# Binding a helix-and-strand surface of bacterial HU

This site on HU, a bacterial DNA-binding protein, mixes two kinds of chemistry. Leucine, isoleucine, methionine and alanine side chains lie across its helices and strands, with lysine, arginine and aspartate close beside them. A binder has to fit the nonpolar shapes while accommodating charges that are costly to strip of water.

Target sequence: MNKSELIQTLANKAKMTKADAARAVEALFGVSGGIIATALRKGDRVQITGFGTFETKKRKARTGRNPRTGKEIQIRATTTPSFRAGKGLKDAVKR

The starting design is a 67-residue minibinder that meets HU with its second and third helices: SNESSEELERKIRELRRKLEEAEKKGDPQAALRYGAKLLIALAESGDEEAMKRFIPKFIALIIAMDQ

Here is the predicted structure of the unmutated complex.
Amino acid sequence: MNKSELIQTLANKAKMTKADAARAVEALFGVSGGIIATALRKGDRVQITGFGTFETKKRKARTGRNPRTGKEIQIRATTTPSFRAGKGLKDAVKR
Amino acid sequence: SNESSEELERKIRELRRKLEEAEKKGDPQAALRYGAKLLIALAESGDEEAMKRFIPKFIALIIAMDQ
């Protein structure tokens, strides 16, 4: 299921226009202005009970070795978006 | 959109009332519809805390449609 199909499914389930369903989907999942992306950029998380949690994970900076020169280098810290499924969602997909 | 801040706040209050009414009547399709419209209005208002608090409720409305 892609984004367009998700929008159509929401429109059908809610008996609302496709345009309104698209606005709702963008309000949640829009990368530029959706609430999930906005919260994660601030270092916050979005916890949805029974479904899962959107959060960030930090990888610590560390010292590594340049494989071409053998010279010691700094491997920079990174921040990665992550989703941790909740029990309700995990149970639903087992079936 | 040319909506004023007061008009948007009034719309939000009305949508919350309609959502509560739909839930009292046991009409999950109407509840999901008003929930989606409320989500859009909260996004337009810029009230990020209200939106974050509402997301779990909105997901619950979607789940209720499958029962």
């Amino acid at each position: 299921m892609n984004k367009s199909e998700l929008i159509q499914t929401l429109a059908n389930k809610a008996k609302m226009t496709k345009a309104d369903a698209a606005r709702a989907v963008e309000a949640l999942f829009g990368v530029s202005g959706g609430i999930i992306a906005t919260a994660l950029r601030k270092g916050d998380r979005v916890q949805i009970t029974g479904f899962g949690t959107f959060e960030t994970k930090k990888r610590k900076a560390r010292t590594g070795r340049n494989p071409r020169t053998g010279k010691e280098i700094q491997i920079r810290a990174t921040t990665t978006p992550s989703f941790r499924a909740g029990k309700g969602l995990k149970d639903a997909v087992k079936r | 959109s040319n909506e004023s801040s007061e008009e948007l706040e009034r719309k939000i209050r009305e949508l919350r009332r309609k959502l509560e009414e739909a839930e009292k009547k046991g009409d999950p399709q109407a509840a999901l519809r008003y929930g989606a419209k409320l989500l859009i209005a909260l996004a337009e208002s810029g009230d990020e805390e209200a939106m974050k608090r509402f997301i779990p409720k909105f997901i619950a409305l979607i789940i209720a449609m499958d029962q």

Every statement about binding here rests on prediction, with structures and outcomes both computed and neither measured. Each mutant is made from, and compared with, the baseline, meaning the best design up to that point.

## The contact faces of helices 2 and 3

The first mutant combines R33->L, I40->M, I55->V and M65->I, and it ranks far lower than the starting design. In the baseline, binder R33 hydrogen-bonds to the backbone of target A14, and binder I40 rests on target D20, R23 and A24. Binder I55 covers target L28 and I48, while binder M65 meets target K13. The mutant cannot be placed reliably on HU, and no single edit can be blamed.

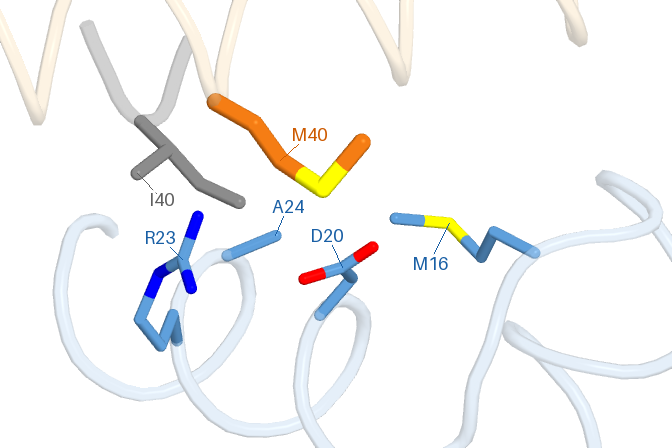
Binder edit I40->M beside target M16, D20, R23 and A24, with the old side chain gray, the new one orange and the target residues blue. Each close-up shows one of several predicted models, with close polar atoms joined by dashes; the text follows the consensus of the predictions, so the two can differ.

With K37->L in helix 2, predicted affinity increases greatly. Binder K37 forms a salt bridge with target D20, whereas leucine lies against both D20 and target M16. Covering the methionine with a nonpolar side chain is probably worth more than an ion pair that competes with water. This mutant becomes the baseline.

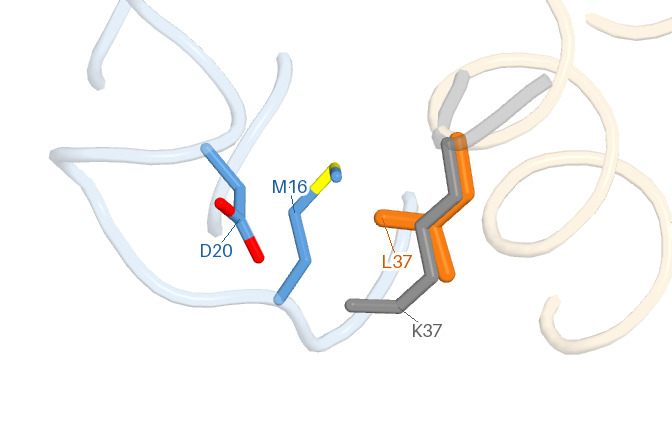
Binder edit K37->L with target M16 and D20.

E48->M, in helix 3, is predicted to bind more weakly. The glutamate touches target I35 and pairs with target K42. Methionine keeps the I35 contact and adds target T38 but gives up the salt bridge, which the added packing apparently does not repay. Elsewhere, binder I55 gains target I35, and binder I59 loses target F51.

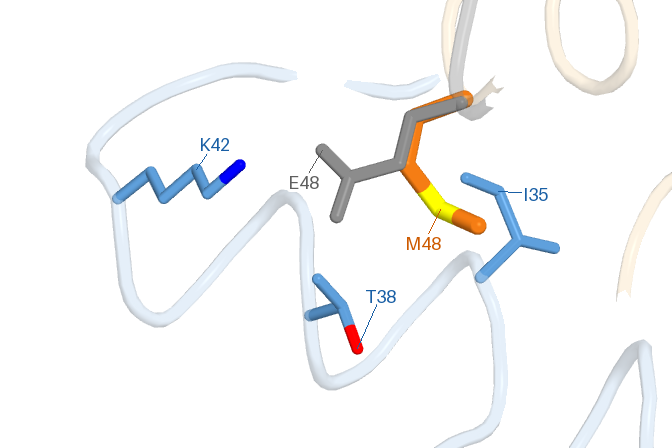
Binder edit E48->M with target I35, T38 and K42.

After I40->D in helix 2, predicted binding is much weaker. The isoleucine sits against target D20, R23 and A24, and the mutant has no dependable modelled complex. Aspartate offers less nonpolar surface and would bring a negative charge near D20, either of which could outweigh an attraction to R23.

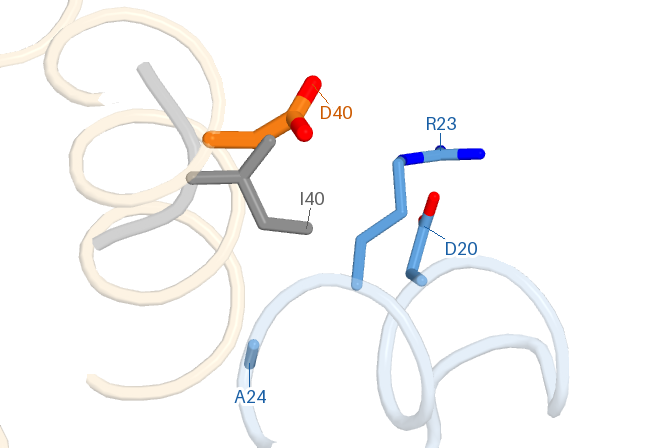
Binder edit I40->D with target D20, R23 and A24.

The I55->S mutant ranks lower. In helix 3, isoleucine fits against target L28 and I48, while serine only grazes target L28 and I35. Nearby contacts shift too: binder L39 trades target L28 for A27, binder E48 loses target I35, and binder F58 and I59 gain target L10 and L28, respectively. A small polar side chain seems to leave this hydrophobic patch underfilled despite the adjustments.

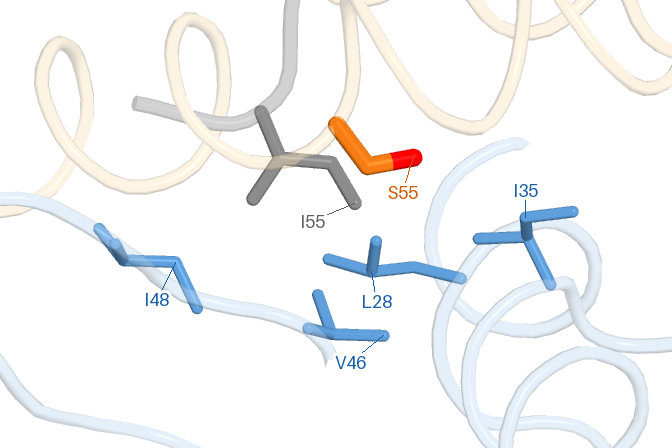
Binder edit I55->S with target L28, I35, V46 and I48.

## Along the target's helices

L32->F, in helix 2, decreases predicted affinity sharply. The leucine nestles among target L10, K13 and A14. Phenylalanine is also hydrophobic, but its rigid ring may be too large for the space, although the mutant's placement is too uncertain to show a clash.

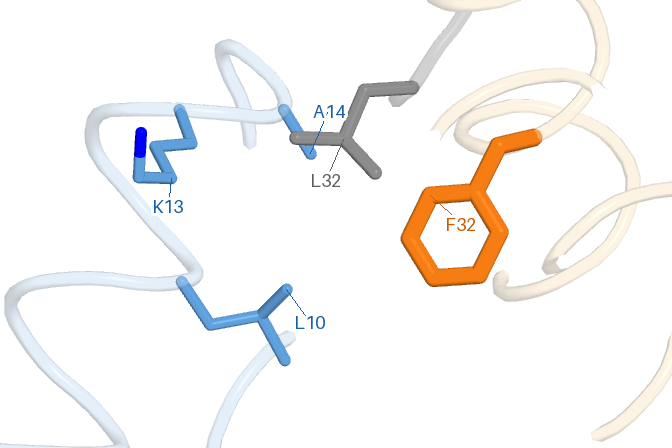
Binder edit L32->F with target L10, K13 and A14.

Together, Q29->D, I40->Q, E48->D and P56->M rank far lower. In the baseline, binder Q29 hydrogen-bonds to the backbone of target K13, and binder P56 touches target I48. The edits alter both, make position 40 polar and shorten the acid that reaches target K42. No trustworthy binding arrangement emerges, and the effects cannot be separated.

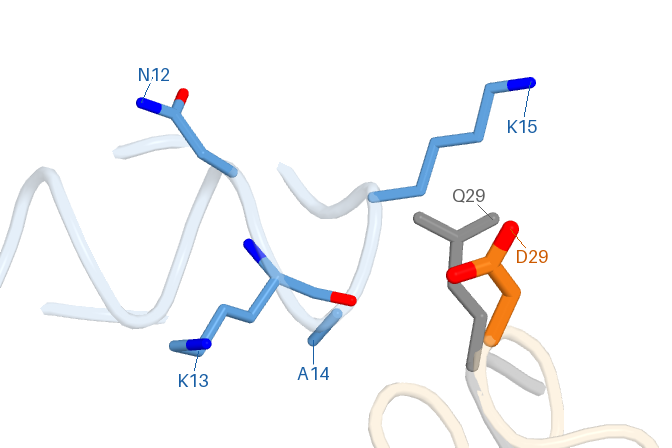
Binder edit Q29->D, with the mutant laid onto the baseline's pose, beside target N12, K13, A14 and K15.

With F58->M in helix 3, the binder is predicted to bind much more weakly. The phenylalanine leans on target L28, and the model cannot settle where the mutant sits. A flexible methionine may be a poor substitute for the ring's broad surface, either against HU or within the binder's own fold.

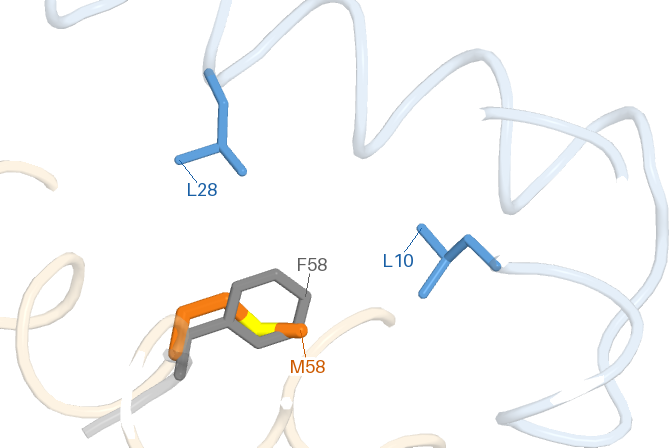
Binder edit F58->M with target L10 and L28.

I40->L ranks far below the baseline. Leucine matches isoleucine in size and nonpolar character but branches one carbon farther from the backbone. This suggests that shape matters against target D20, R23 and A24, though there are no reliable new contacts to explain so large a drop.

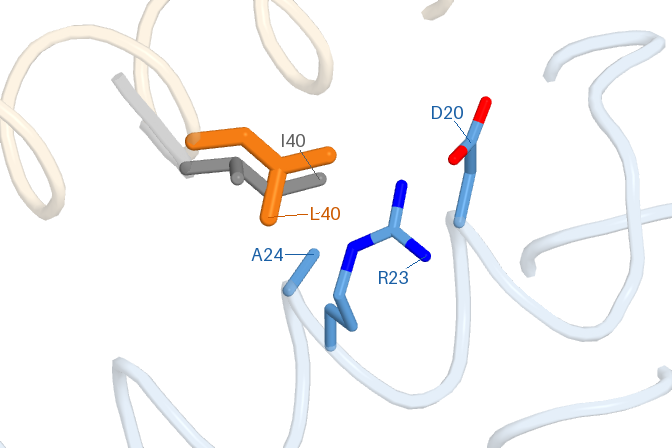
Binder edit I40->L with target D20, R23 and A24.

## Beside target M16 and D20

Predicted binding is far weaker with L37->N. The leucine covers target M16 and D20, while the asparagine mutant finds no well-defined position on HU. A short polar amide is presumably a poor partner for the methionine, consistent with a need for nonpolar surface here.

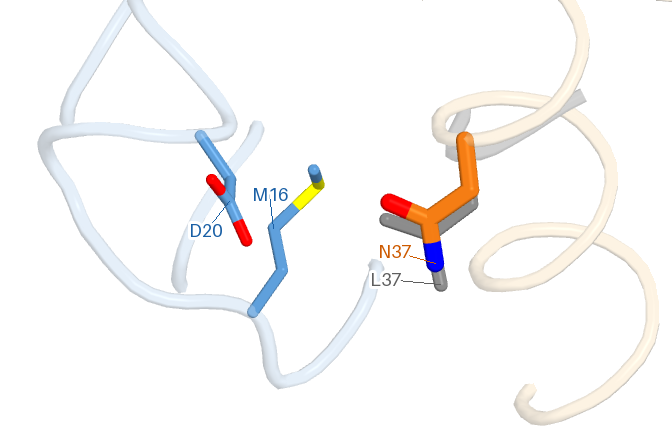
Binder edit L37->N with target M16 and D20.

L37->Y leaves predicted affinity about the same. Tyrosine keeps the contacts with target M16 and D20 and adds a hydrogen bond to D20, while binder I40 loses its contact with that aspartate. The ring appears to do the leucine's job, and the gain and loss may cancel. The baseline keeps L37.

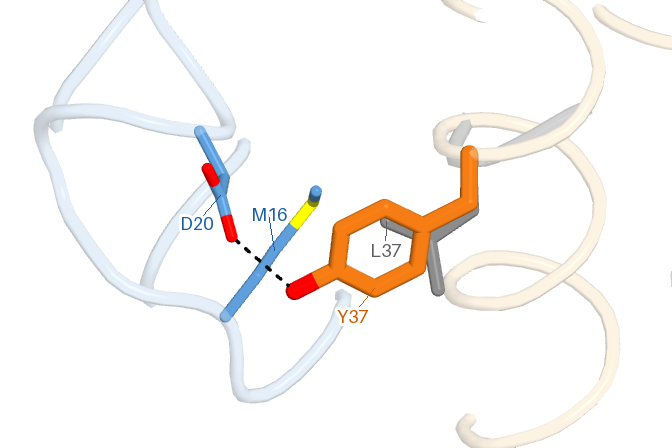
Binder edit L37->Y with target M16 and D20.

## Helix 3 and its surroundings

The charge reversal E48->K ranks lower. Like methionine at this position, lysine touches target I35 and T38 without pairing with target K42, and binder I55 again gains target I35. Two different replacements share the same loss, which points to the salt bridge as the glutamate's likely contribution.

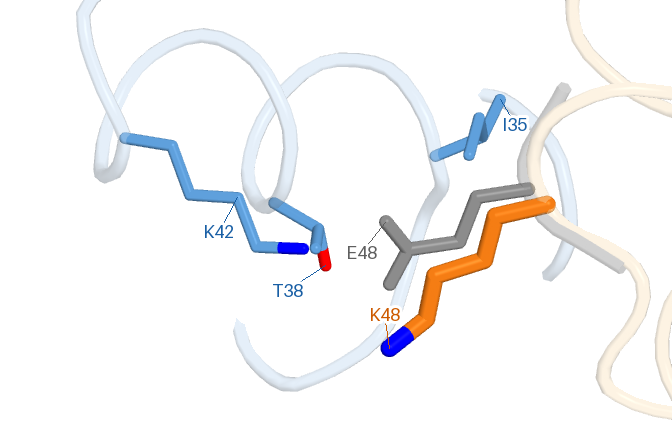
Binder edit E48->K with target I35, T38 and K42.

For the combination of A36->G, E48->R, M51->L and M65->I, predicted affinity decreases greatly. In the baseline, binder A36 touches target M16, binder M51 spans target A27 and I35, and binder M65 meets target K13. Glycine could loosen helix 2, and arginine would put a positive charge near target K42. With four edits and no credible complex, these remain possibilities.

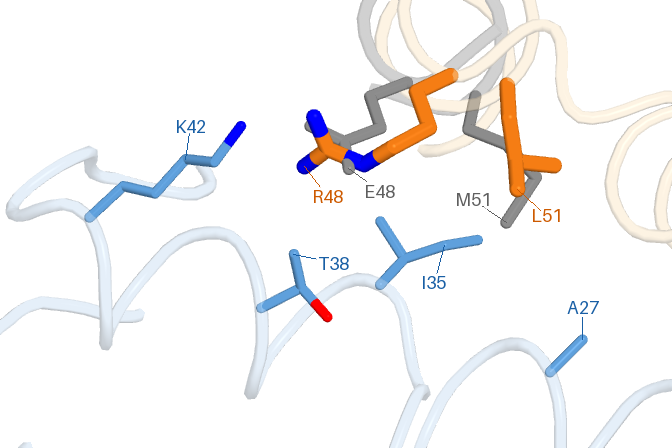
Binder edits E48->R and M51->L with target A27, I35, T38 and K42.

A mutant carrying A43->V, E44->Y, F58->Y and D66->S is predicted to bind far more weakly. It removes the acids of two salt bridges, binder E44 with target R23 and binder D66 with target K13. It also adds bulk where binder A43 skims target A27, and puts a hydroxyl on the ring facing target L28. Its docking is uncertain, and the cause is unresolved.

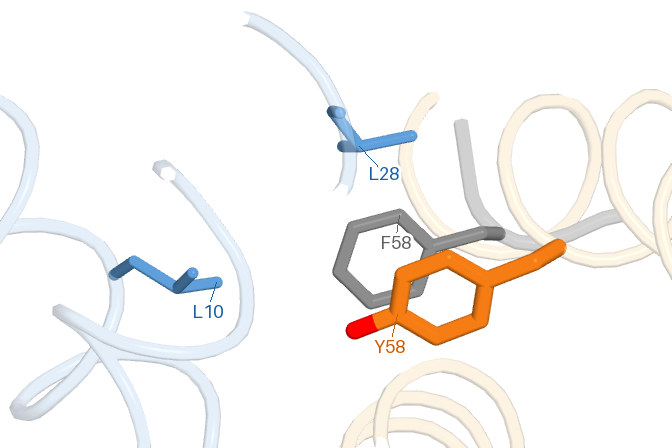
Binder edit F58->Y with target L10 and L28.

P56->S makes predicted binding weaker. Proline rests on I48 in a target strand, whereas serine hydrogen-bonds to the backbone of target Q47. Binder I55 also gains contacts with target I36 and V46. These additions apparently fail to replace the proline's nonpolar contact or its influence on the shape of helix 3.

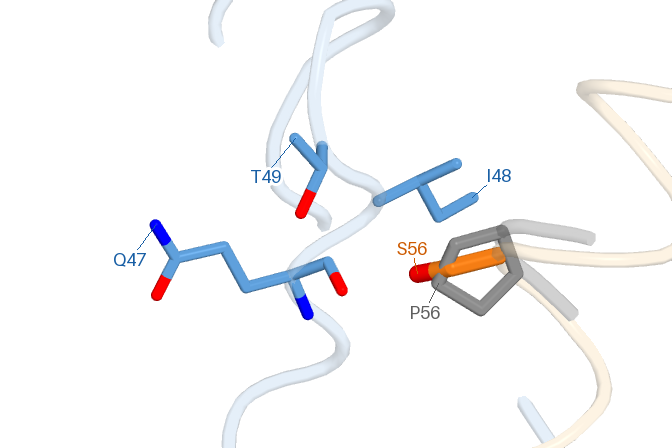
Binder edit P56->S with target Q47, I48 and T49.

The mutant with K52->L, I55->V, I59->F and I62->L ranks higher. Binder L52 gives up the lysine's salt bridge with target D44, keeps target I35 and adds target V46. Binder V55 still meets target L28 and I48. Binder F59 retains target I48 and F51 and also reaches L28, while binder L62 brushes target L10, where isoleucine has no steady contact. Fuller coverage of the nonpolar surface is a plausible reason, but the credit belongs to the set, and all four edits are carried forward.

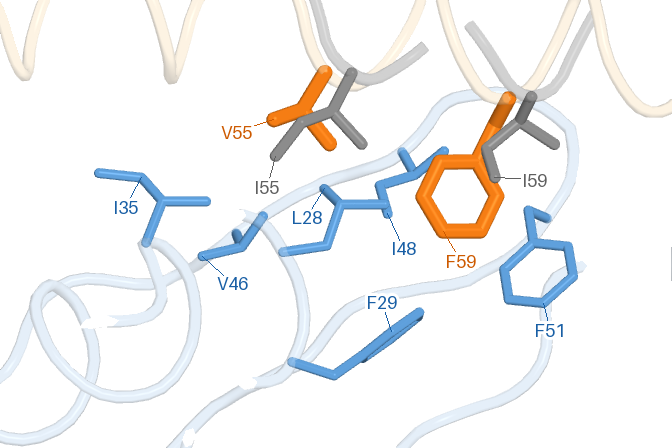
Binder edits I55->V and I59->F with target L28, F29, I35, V46, I48 and F51.

## The interface as a whole

The best design overall carries K37->L, K52->L, I55->V, I59->F and I62->L. It ranks far higher than the starting design, and its interface is predicted with confidence.

Final sequence: SNESSEELERKIRELRRKLEEAEKKGDPQAALRYGALLLIALAESGDEEAMLRFVPKFFALLIAMDQ

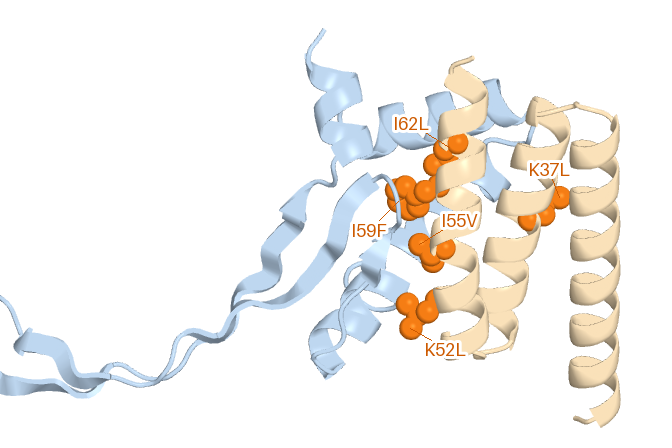
The final complex, with the target pale blue, the binder pale orange and the side chains that differ from the start shown as orange spheres.

On helix 2, the predictions favor closely fitted nonpolar side chains. Binder position 37 does best with leucine or tyrosine over target M16 and D20, and much worse with lysine or asparagine. Position 32 prefers leucine to phenylalanine, and position 40 prefers isoleucine even to leucine. Binder Q29 and R33 supply hydrogen bonds to the target backbone, though neither is tested alone.

On helix 3, they favor hydrophobic coverage of target L28, I35, V46, I48 and F51. That means keeping binder F58 and P56, with L52, V55, F59 and L62 supported as a group. Binder position 48 does best as glutamate, paired with target K42.

The predictions argue against small polar side chains at binder positions 37, 40, 55 and 56, and against treating hydrophobic residues as interchangeable. They also suggest judging each salt bridge separately: the one to target D20 is worth trading for packing, while the one to target K42 appears worth keeping.